The target was a PaaI family thioesterase from Negativicutes, possibly one domain of the full protein. The site lay across several β-strands and their neighboring loops, and the binder was a 112-residue nanobody.

Target sequence: MEDWPAFIKDHFSTLPFFQFMEATVVHTARGQATIKLPMKPEYSNTYGIVHGGVVTALVDMAAGVALRTLKVRIVTVEVSTNYFEPVALDEELTAEARLVQEGRKILHADVQVFTREGKLVARGKTIYYIRGEDSAEYYGGPVK

Starting nanobody: EVQLVESGGGLVQAGGSLRLSCVASGIDISYDVLAWYRQPPGNERDWVATISLQVTGYADSVKGRFTVSRDNAKNTLYLQMNSLEPEDTATYYCWDFEEDIWGQGTLVTVSS

The predicted pose of the binder on its target:
Amino acid sequence: MEDWPAFIKDHFSTLPFFQFMEATVVHTARGQATIKLPMKPEYSNTYGIVHGGVVTALVDMAAGVALRTLKVRIVTVEVSTNYFEPVALDEELTAEARLVQEGRKILHADVQVFTREGKLVARGKTIYYIRGEDSAEYYGGPVK
Amino acid sequence: EVQLVESGGGLVQAGGSLRLSCVASGIDISYDVLAWYRQPPGNERDWVATISLQVTGYADSVKGRFTVSRDNAKNTLYLQMNSLEPEDTATYYCWDFEEDIWGQGTLVTVSS
């Protein structure tokens, strides 16, 4: 039996954006993913806290990994993020994503975002469109 | 009706232990983000602990002394509180993030 969620966990690093952000996939299961993302000084907004766009990017990344465990190719339709707390520049965020609605062509996933301590700081609701079946051949070396 | 009901509070000597329970009805909390907060007399609610599918977290003031857990078969969230200090005196509330509902609270009083 192929363990597709484990394959996704091990191979997401071939994606240039994940490498750029230094994102780590720490857990996968069918329709689930947990991602850790260290904050960097470059993420600062004008007030010296993490730019909201970074948190939204994490939401999209985590949902995308979670949904890829269904062995489908997907594209983002919508990402909505609610911010509850400011994020410090020395923080490491953990995003926990799960599939909440599986349609024939449309997938919905929810994402919760926690500080290193485990305090909830944001949530996301996401919608993706299924383009077809996925396979290991799509997960090669560095993208050129 | 969707409800969270806390229990297990009471008067305890410093150094003692208590276990709080939060029973949910009208919803299934198995996959929810759940948290404990506490409100010391005359103060605002402070975050204490969080539990989700893969995340467990604690405020620094309680780390190592408190343990959050849940029993999905009983639809119940727990907070095991050990090595209690007078500063832990507060009304403790459980919170279901998904439903944005709070329990009514259970009072913990820790005497010197």

All structures and effects on binding described here were computed, and none was checked by experiment. Numbering runs sequentially along each chain rather than following an antibody scheme. Each step made replacements in the template, meaning the best design up to that point.

## Step 1: G57A and F97R

With G57A and F97R, the nanobody ranked worse. Its CDR3 residue Phe97 had rested against the target's Phe84, Gln112, Leu120 and Arg123, while Gly57 in CDR2 only grazed a loop. The variant could not be placed reliably. Arginine beside Arg123 may have been repelled, but the replacements were not separated.

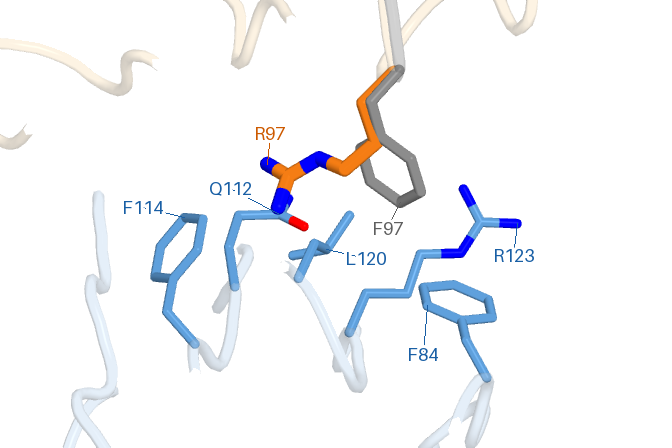
F97R overlaid on the earlier pose near target Phe84, Leu120 and Arg123, with the old side chain gray, the new one orange and target residues blue. Only one of the repeated predictions is pictured each time, with dashes for its possible hydrogen bonds; only those that persist from model to model count as bonds in the text.

## Step 2: V33P, Q54F and F97D

The calculation disfavored V33P, Q54F and F97D together, and no dependable complex emerged. Val33 in CDR1 had touched the target's Gln112 and Phe114, and Gln54 in CDR2 its His27 and Glu96. Proline's constrained backbone, a bulky ring at 54 or a charge at 97 could each have been responsible.

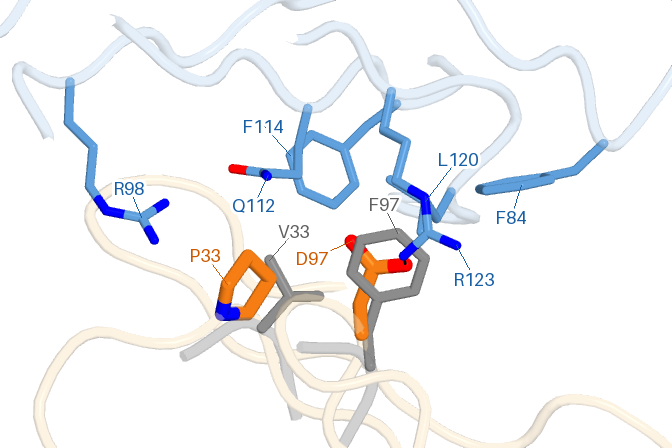
F97D and V33P with target Phe84, Gln112, Phe114 and Leu120.

## Step 3: V33A

V33A was expected to give a stronger binder and became the template. Alanine only brushed the target's Gln112, Phe114 and Leu120, but other contacts appeared: binder Asp32 formed a salt bridge with target Arg98, binder Phe97 reached Ala122, and binder Glu98 met Gln112. Trimming the valine probably let the surrounding loops settle closer.

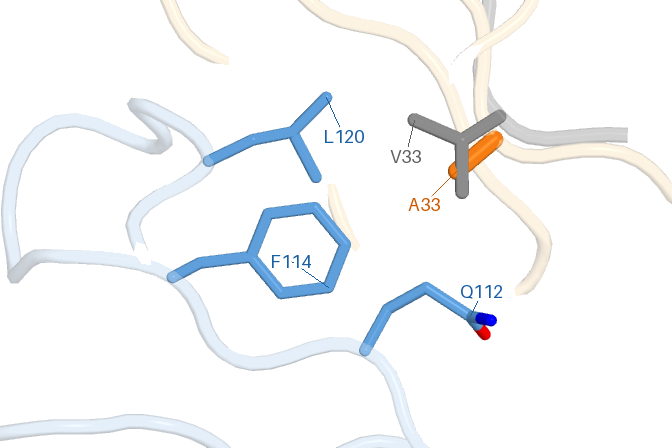
V33A beside target Gln112, Phe114 and Leu120.

## Step 4: L53I and E98S

L53I with E98S ranked about level with the template, which was kept. Ile53 retained the backbone hydrogen bond to target Glu96 and also leaned against that residue. Binder Glu98 had formed a salt bridge with target Arg98 and a backbone hydrogen bond to Arg123, but sat near the like-charged Asp110. Serine gave up all of this and hydrogen-bonded to Gln112, so gains and losses may have canceled.

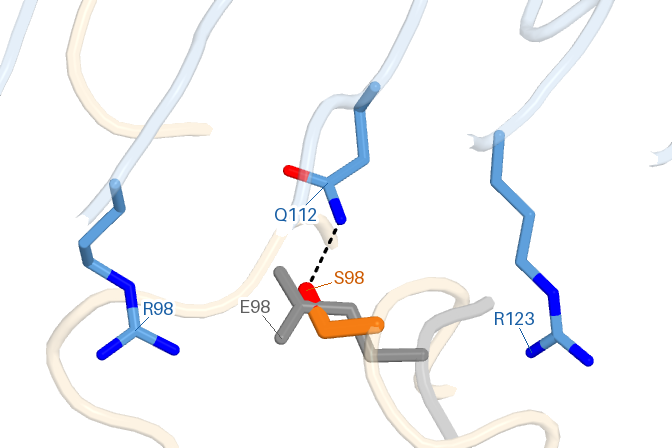
E98S with target Arg98, Gln112 and Arg123.

## Step 5: Y58W

The predicted effect of Y58W was neutral, and it was not adopted. Both tyrosine and tryptophan at this CDR2 position bonded to target Glu117 backbone to backbone, a contact that makes no direct use of the ring.

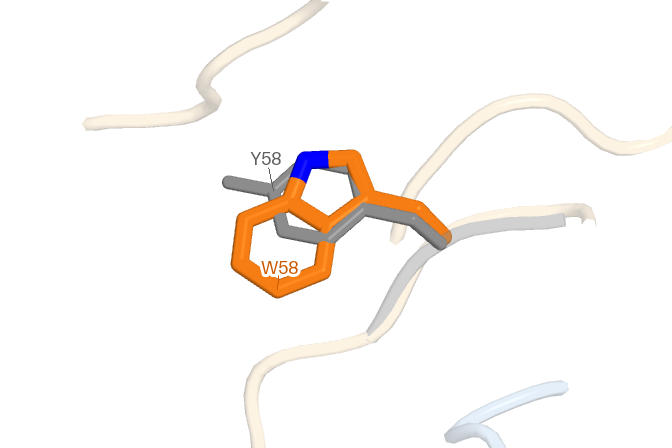
Y58W, with no target residue close enough to be drawn.

## Step 6: Q54Y

Q54Y was expected to make a much weaker binder. Gln54 had lain against target His27 while its backbone hydrogen-bonded to Glu96. With tyrosine the binding position became uncertain, suggesting that a rigid ring did not fit where the slimmer, flexible glutamine had.

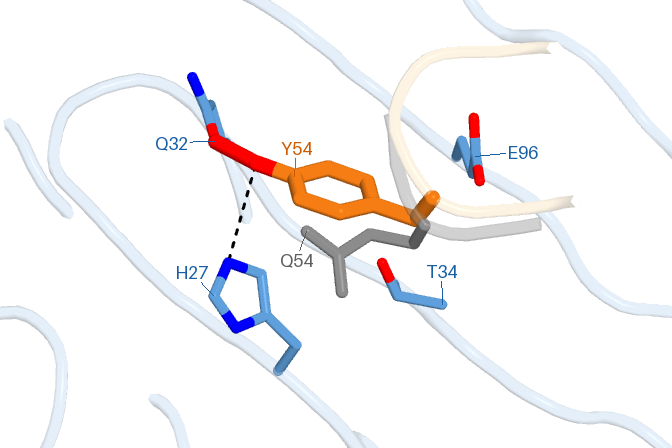
Q54Y near target His27, Thr34 and Glu96.

## Step 7: D32N, L53I and E98S

Combining D32N, L53I and E98S left the ranking essentially unchanged, so the template stayed. Asn32 lost the salt bridge to target Arg98 and made only glancing contact there, while Ile53 and Ser98 behaved as in step 4. Binder Ala33 and Thr50 gained contact with the target's Gln112 and Leu120, respectively. The salt bridges to Arg98 thus seemed replaceable.

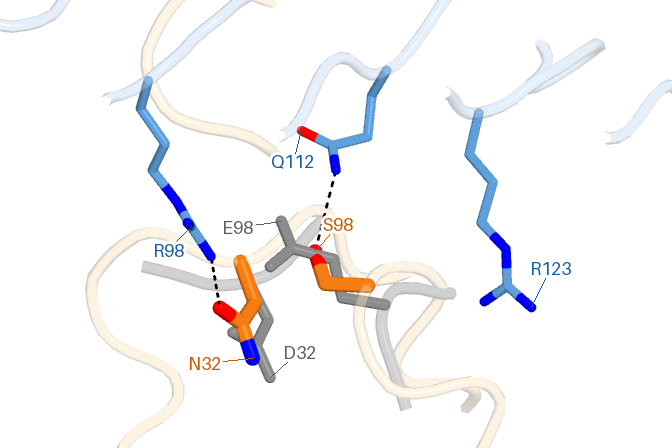
E98S and D32N with target Arg98, Gln112 and Arg123.

## Step 8: T50I and V55N

T50I plus V55N was strongly disfavored and yielded no trustworthy pose. Both original CDR2 residues had pressed on target Phe114, and Thr50 had also hydrogen-bonded to the backbone of Gly118. Isoleucine lacks threonine's hydroxyl, and asparagine put a polar amide beside the aromatic ring. Either change could have done the damage.

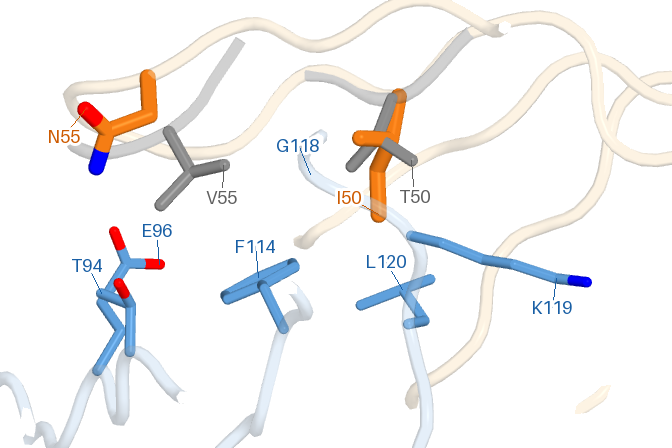
T50I and V55N overlaid on the earlier pose, near target Glu96, Phe114 and Gly118.

## Step 9: S52R

For S52R, the predicted effect was large and negative. Ser52 in CDR2 had hydrogen-bonded to target Glu96 and touched Phe114. Arginine might have paired with the glutamate, yet the model found no convincing placement. The space was probably too tight for such a long side chain.

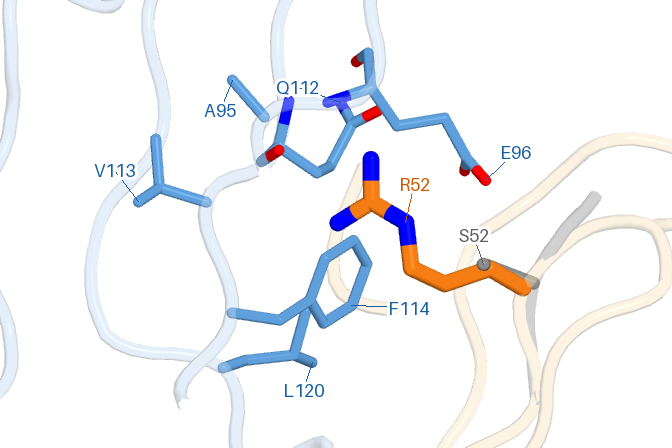
S52R overlaid on the earlier pose, near target Glu96, Gln112 and Phe114.

## Step 10: G57L and Y58T

The variant carrying G57L and Y58T ranked far worse, with its position on the target unresolved. Gly57 had skimmed the target's Glu117 and Gly118, next to the backbone bond made by Tyr58. Leucine may have crowded that loop, although threonine could also have contributed.

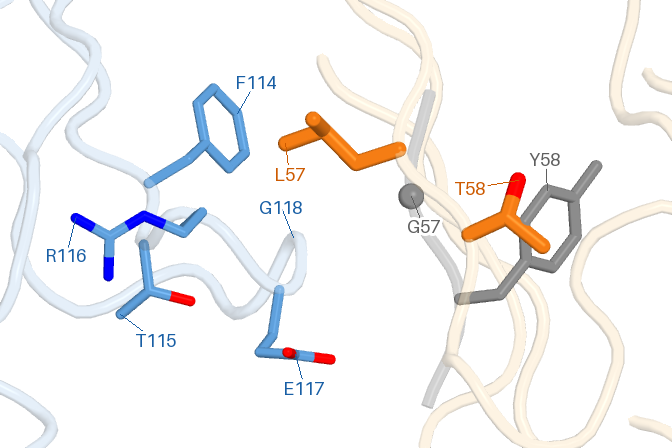
G57L and Y58T by target Phe114, Glu117 and Gly118.

## Step 11: Y31N and F97D

A much weaker binder was expected from Y31N and F97D, and no reliable pose was found. Tyr31 in CDR1 had only grazed target Arg98, whereas Phe97 had covered a patch including Phe84, Leu120 and Ala122. Burying a carboxylate there could have been costly, though the aspartate was never tested alone.

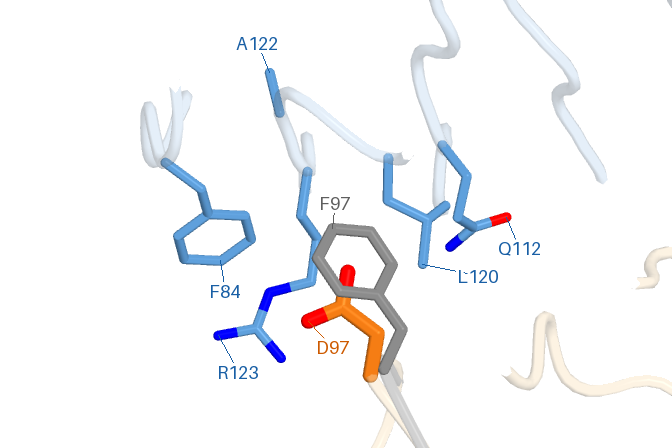
F97D overlaid on the earlier pose, near target Phe84, Leu120, Ala122 and Arg123.

## Step 12: Q54K

Q54K ranked worse. Lysine kept the contact with target His27 and the backbone bond to Glu96, and also lay against Glu96, but formed no salt bridge. Binder Leu53 lost its backbone bond to Glu96 while Val55 gained one. CDR2 appeared to have shifted, but these contacts did not clearly explain the decline.

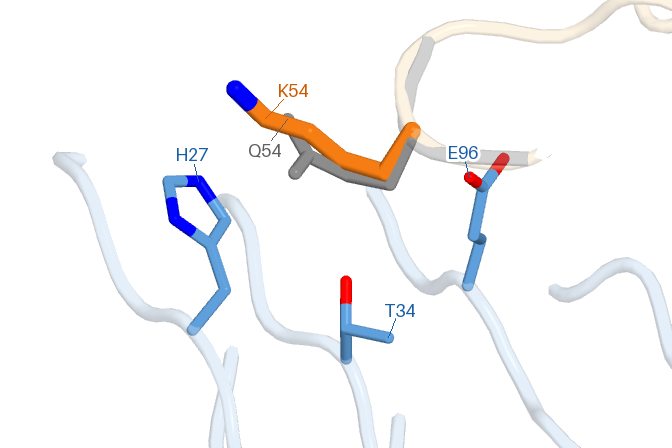
Q54K with target His27, Thr34 and Glu96.

## Step 13: V55F

The calculation heavily disfavored V55F. Valine had sat against target Phe114, and with phenylalanine the complex could no longer be modeled with confidence. Since both side chains are hydrophobic, the added bulk was the likely problem.

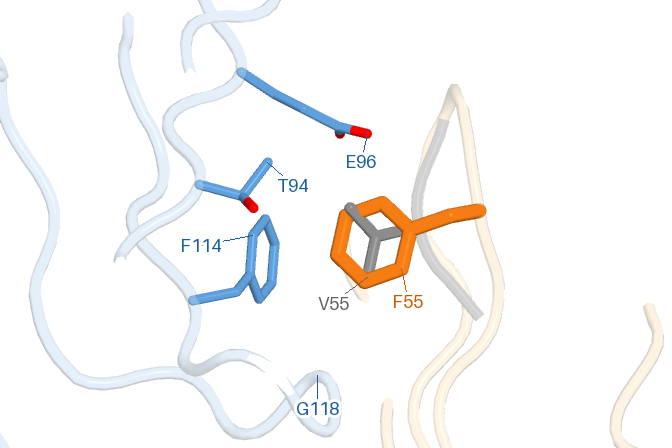
V55F among target Thr94, Glu96, Phe114 and Gly118.

## Step 14: Y58N and F97Y

Y58N and F97Y had a negative predicted effect. Asn58 lost the backbone bond to target Glu117. Tyr97 touched Phe114 and Leu120 and made a backbone hydrogen bond to Arg123, but lost phenylalanine's contacts with Phe84, Gln112 and Ala122. The extra hydroxyl may have displaced the ring, though either replacement could account for the result.

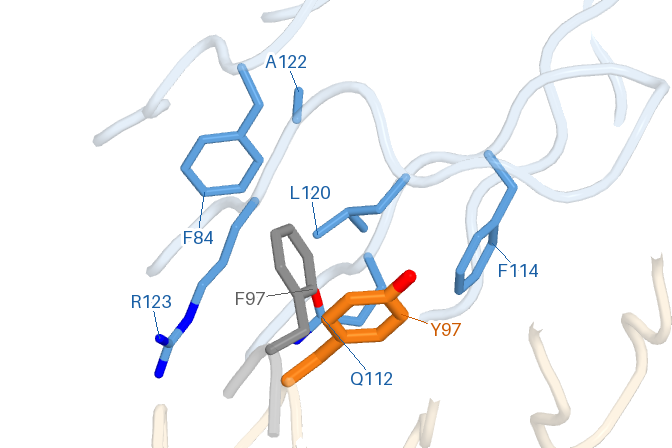
F97Y with target Phe84, Phe114, Leu120 and Arg123.

## Step 15: S52K and V55W

S52K together with V55W ranked far worse and left the pose undetermined. Both enlarged small residues that had contacted target Phe114, and lysine removed the serine hydroxyl near Glu96. This was consistent with the crowding inferred in steps 9 and 13.

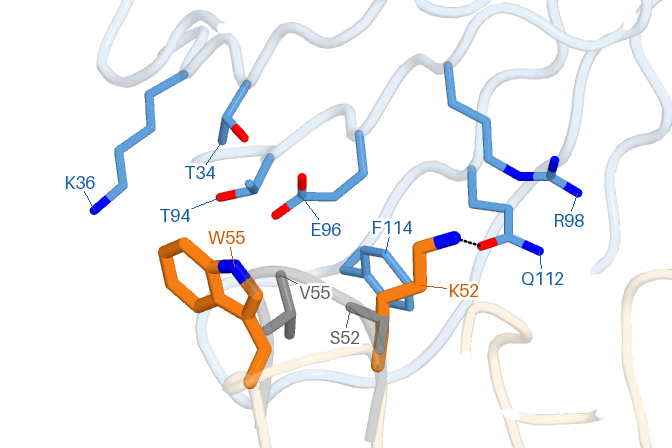
V55W and S52K near target Thr94, Glu96 and Phe114.

## Step 16: S52G, F97G and E98S

The calculation favored S52G, F97G and E98S, and all three entered the template. Gly52 gave up the hydrogen bond to target Glu96, and Gly97 only skimmed the patch that phenylalanine had covered. Ser98 hydrogen-bonded to Gln112 and kept the backbone bond to Arg123, trading away the salt bridge with Arg98 and the like charge near Asp110.

Meanwhile, binder Ala33 settled onto the target's Gln112 and Leu120, and binder Leu53 onto Arg98. Removing bulk may again have allowed a closer fit. No single replacement could be credited, but the ring at 97 was evidently dispensable in this combination.

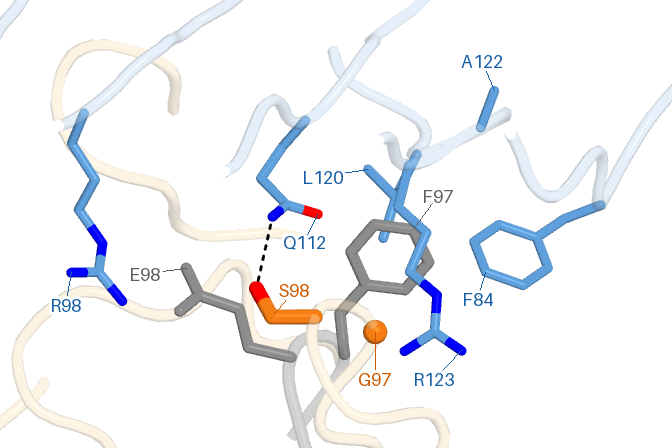
F97G and E98S with target Phe84, Gln112, Leu120 and Arg123.

## Step 17: G52L and Y58F

G52L with Y58F was expected to be a far weaker binder, and it had no credible pose. Gly52 had lightly touched the target's Glu96 and Phe114, and Tyr58 by now only brushed Glu117. Given the earlier results at both positions, leucine's bulk was the likelier cause.

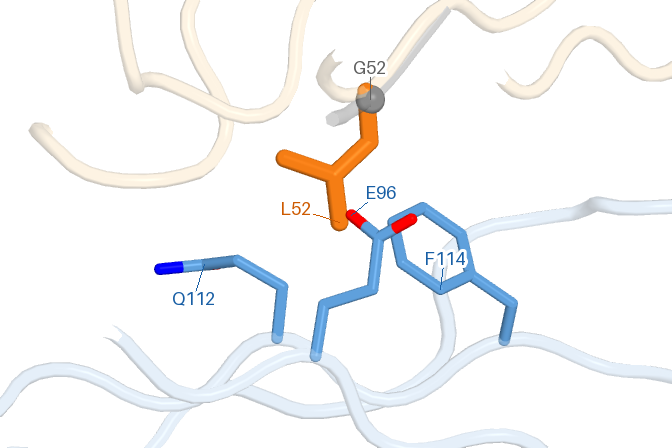
G52L overlaid on the earlier pose, near target Glu96, Gln112 and Phe114.

## Step 18: D32N and L53I

D32N and L53I had a positive predicted effect, and both were kept. Asn32 exchanged the salt bridge with target Arg98 for a hydrogen bond. Ile53 preserved the backbone bond to Glu96 and now lay against Glu96 as well as Arg98, while binder Ala33 gained a backbone hydrogen bond to Gln112. The same pair, along with Ser98, had been neutral in step 7, so its benefit seemed to depend on one or both glycines at 52 and 97.

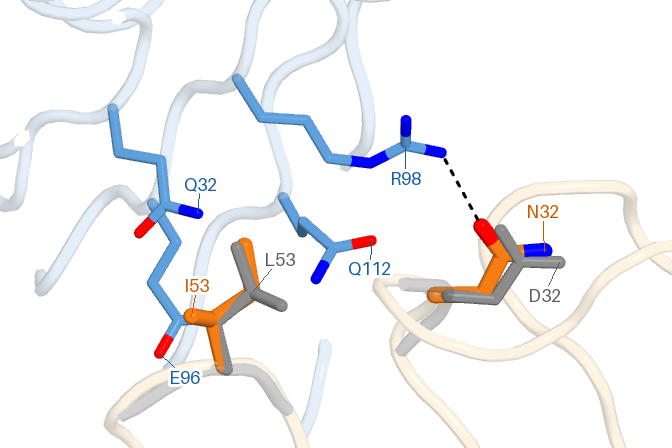
L53I and D32N with target Glu96, Arg98 and Gln112.

## The resulting design

The step 18 design was the best overall, carrying D32N, V33A, S52G, L53I, F97G and E98S. It ranked far better than the start, and its interface was predicted with confidence.

Final sequence: EVQLVESGGGLVQAGGSLRLSCVASGIDISYNALAWYRQPPGNERDWVATIGIQVTGYADSVKGRFTVSRDNAKNTLYLQMNSLEPEDTATYYCWDGSEDIWGQGTLVTVSS

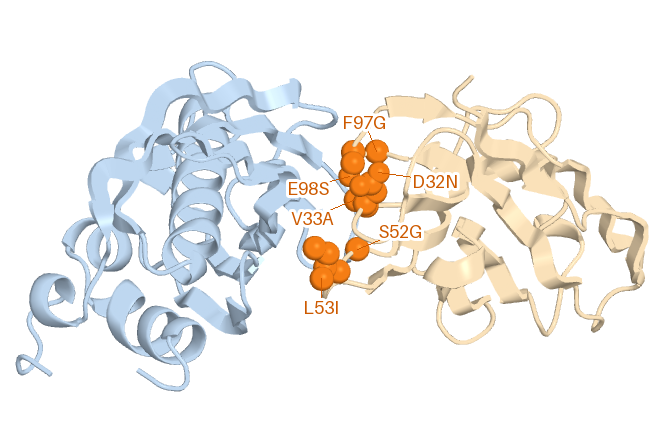
The whole final complex, with the target pale blue, the binder pale orange and side chains that differ from the start as orange spheres.

## What this target wanted

The predictions favored a close fit built from compact side chains and backbone hydrogen bonds. In CDR2, the backbones of Ile53, Gln54 and Val55 bonded to target Glu96, while Thr50 and Val55 covered Phe114. In CDR1, Tyr31 and Asn32 met target Arg98, and the backbones of Tyr31 and Ala33 bonded to Gln112. Binder Ser98 linked the target's Gln112 and Arg123, and Glu99 paired with Lys125. The binder's Trp47 lay on the loop from Glu117 to Lys119, and its Trp95 on Phe84 and Leu120, though neither tryptophan was varied.

The preferred pattern was alanine at binder position 33, glutamine at 54 and valine at 55. Glycines at 52 and 97, neutral polar residues at 32 and 98, and isoleucine at 53 were favored as parts of combinations. The calculations argued most clearly against large side chains at 52 and 55, and against tyrosine or lysine at 54. Charges at 97 and replacements of Thr50 or Gly57 were also disfavored, but only ever appeared alongside other changes.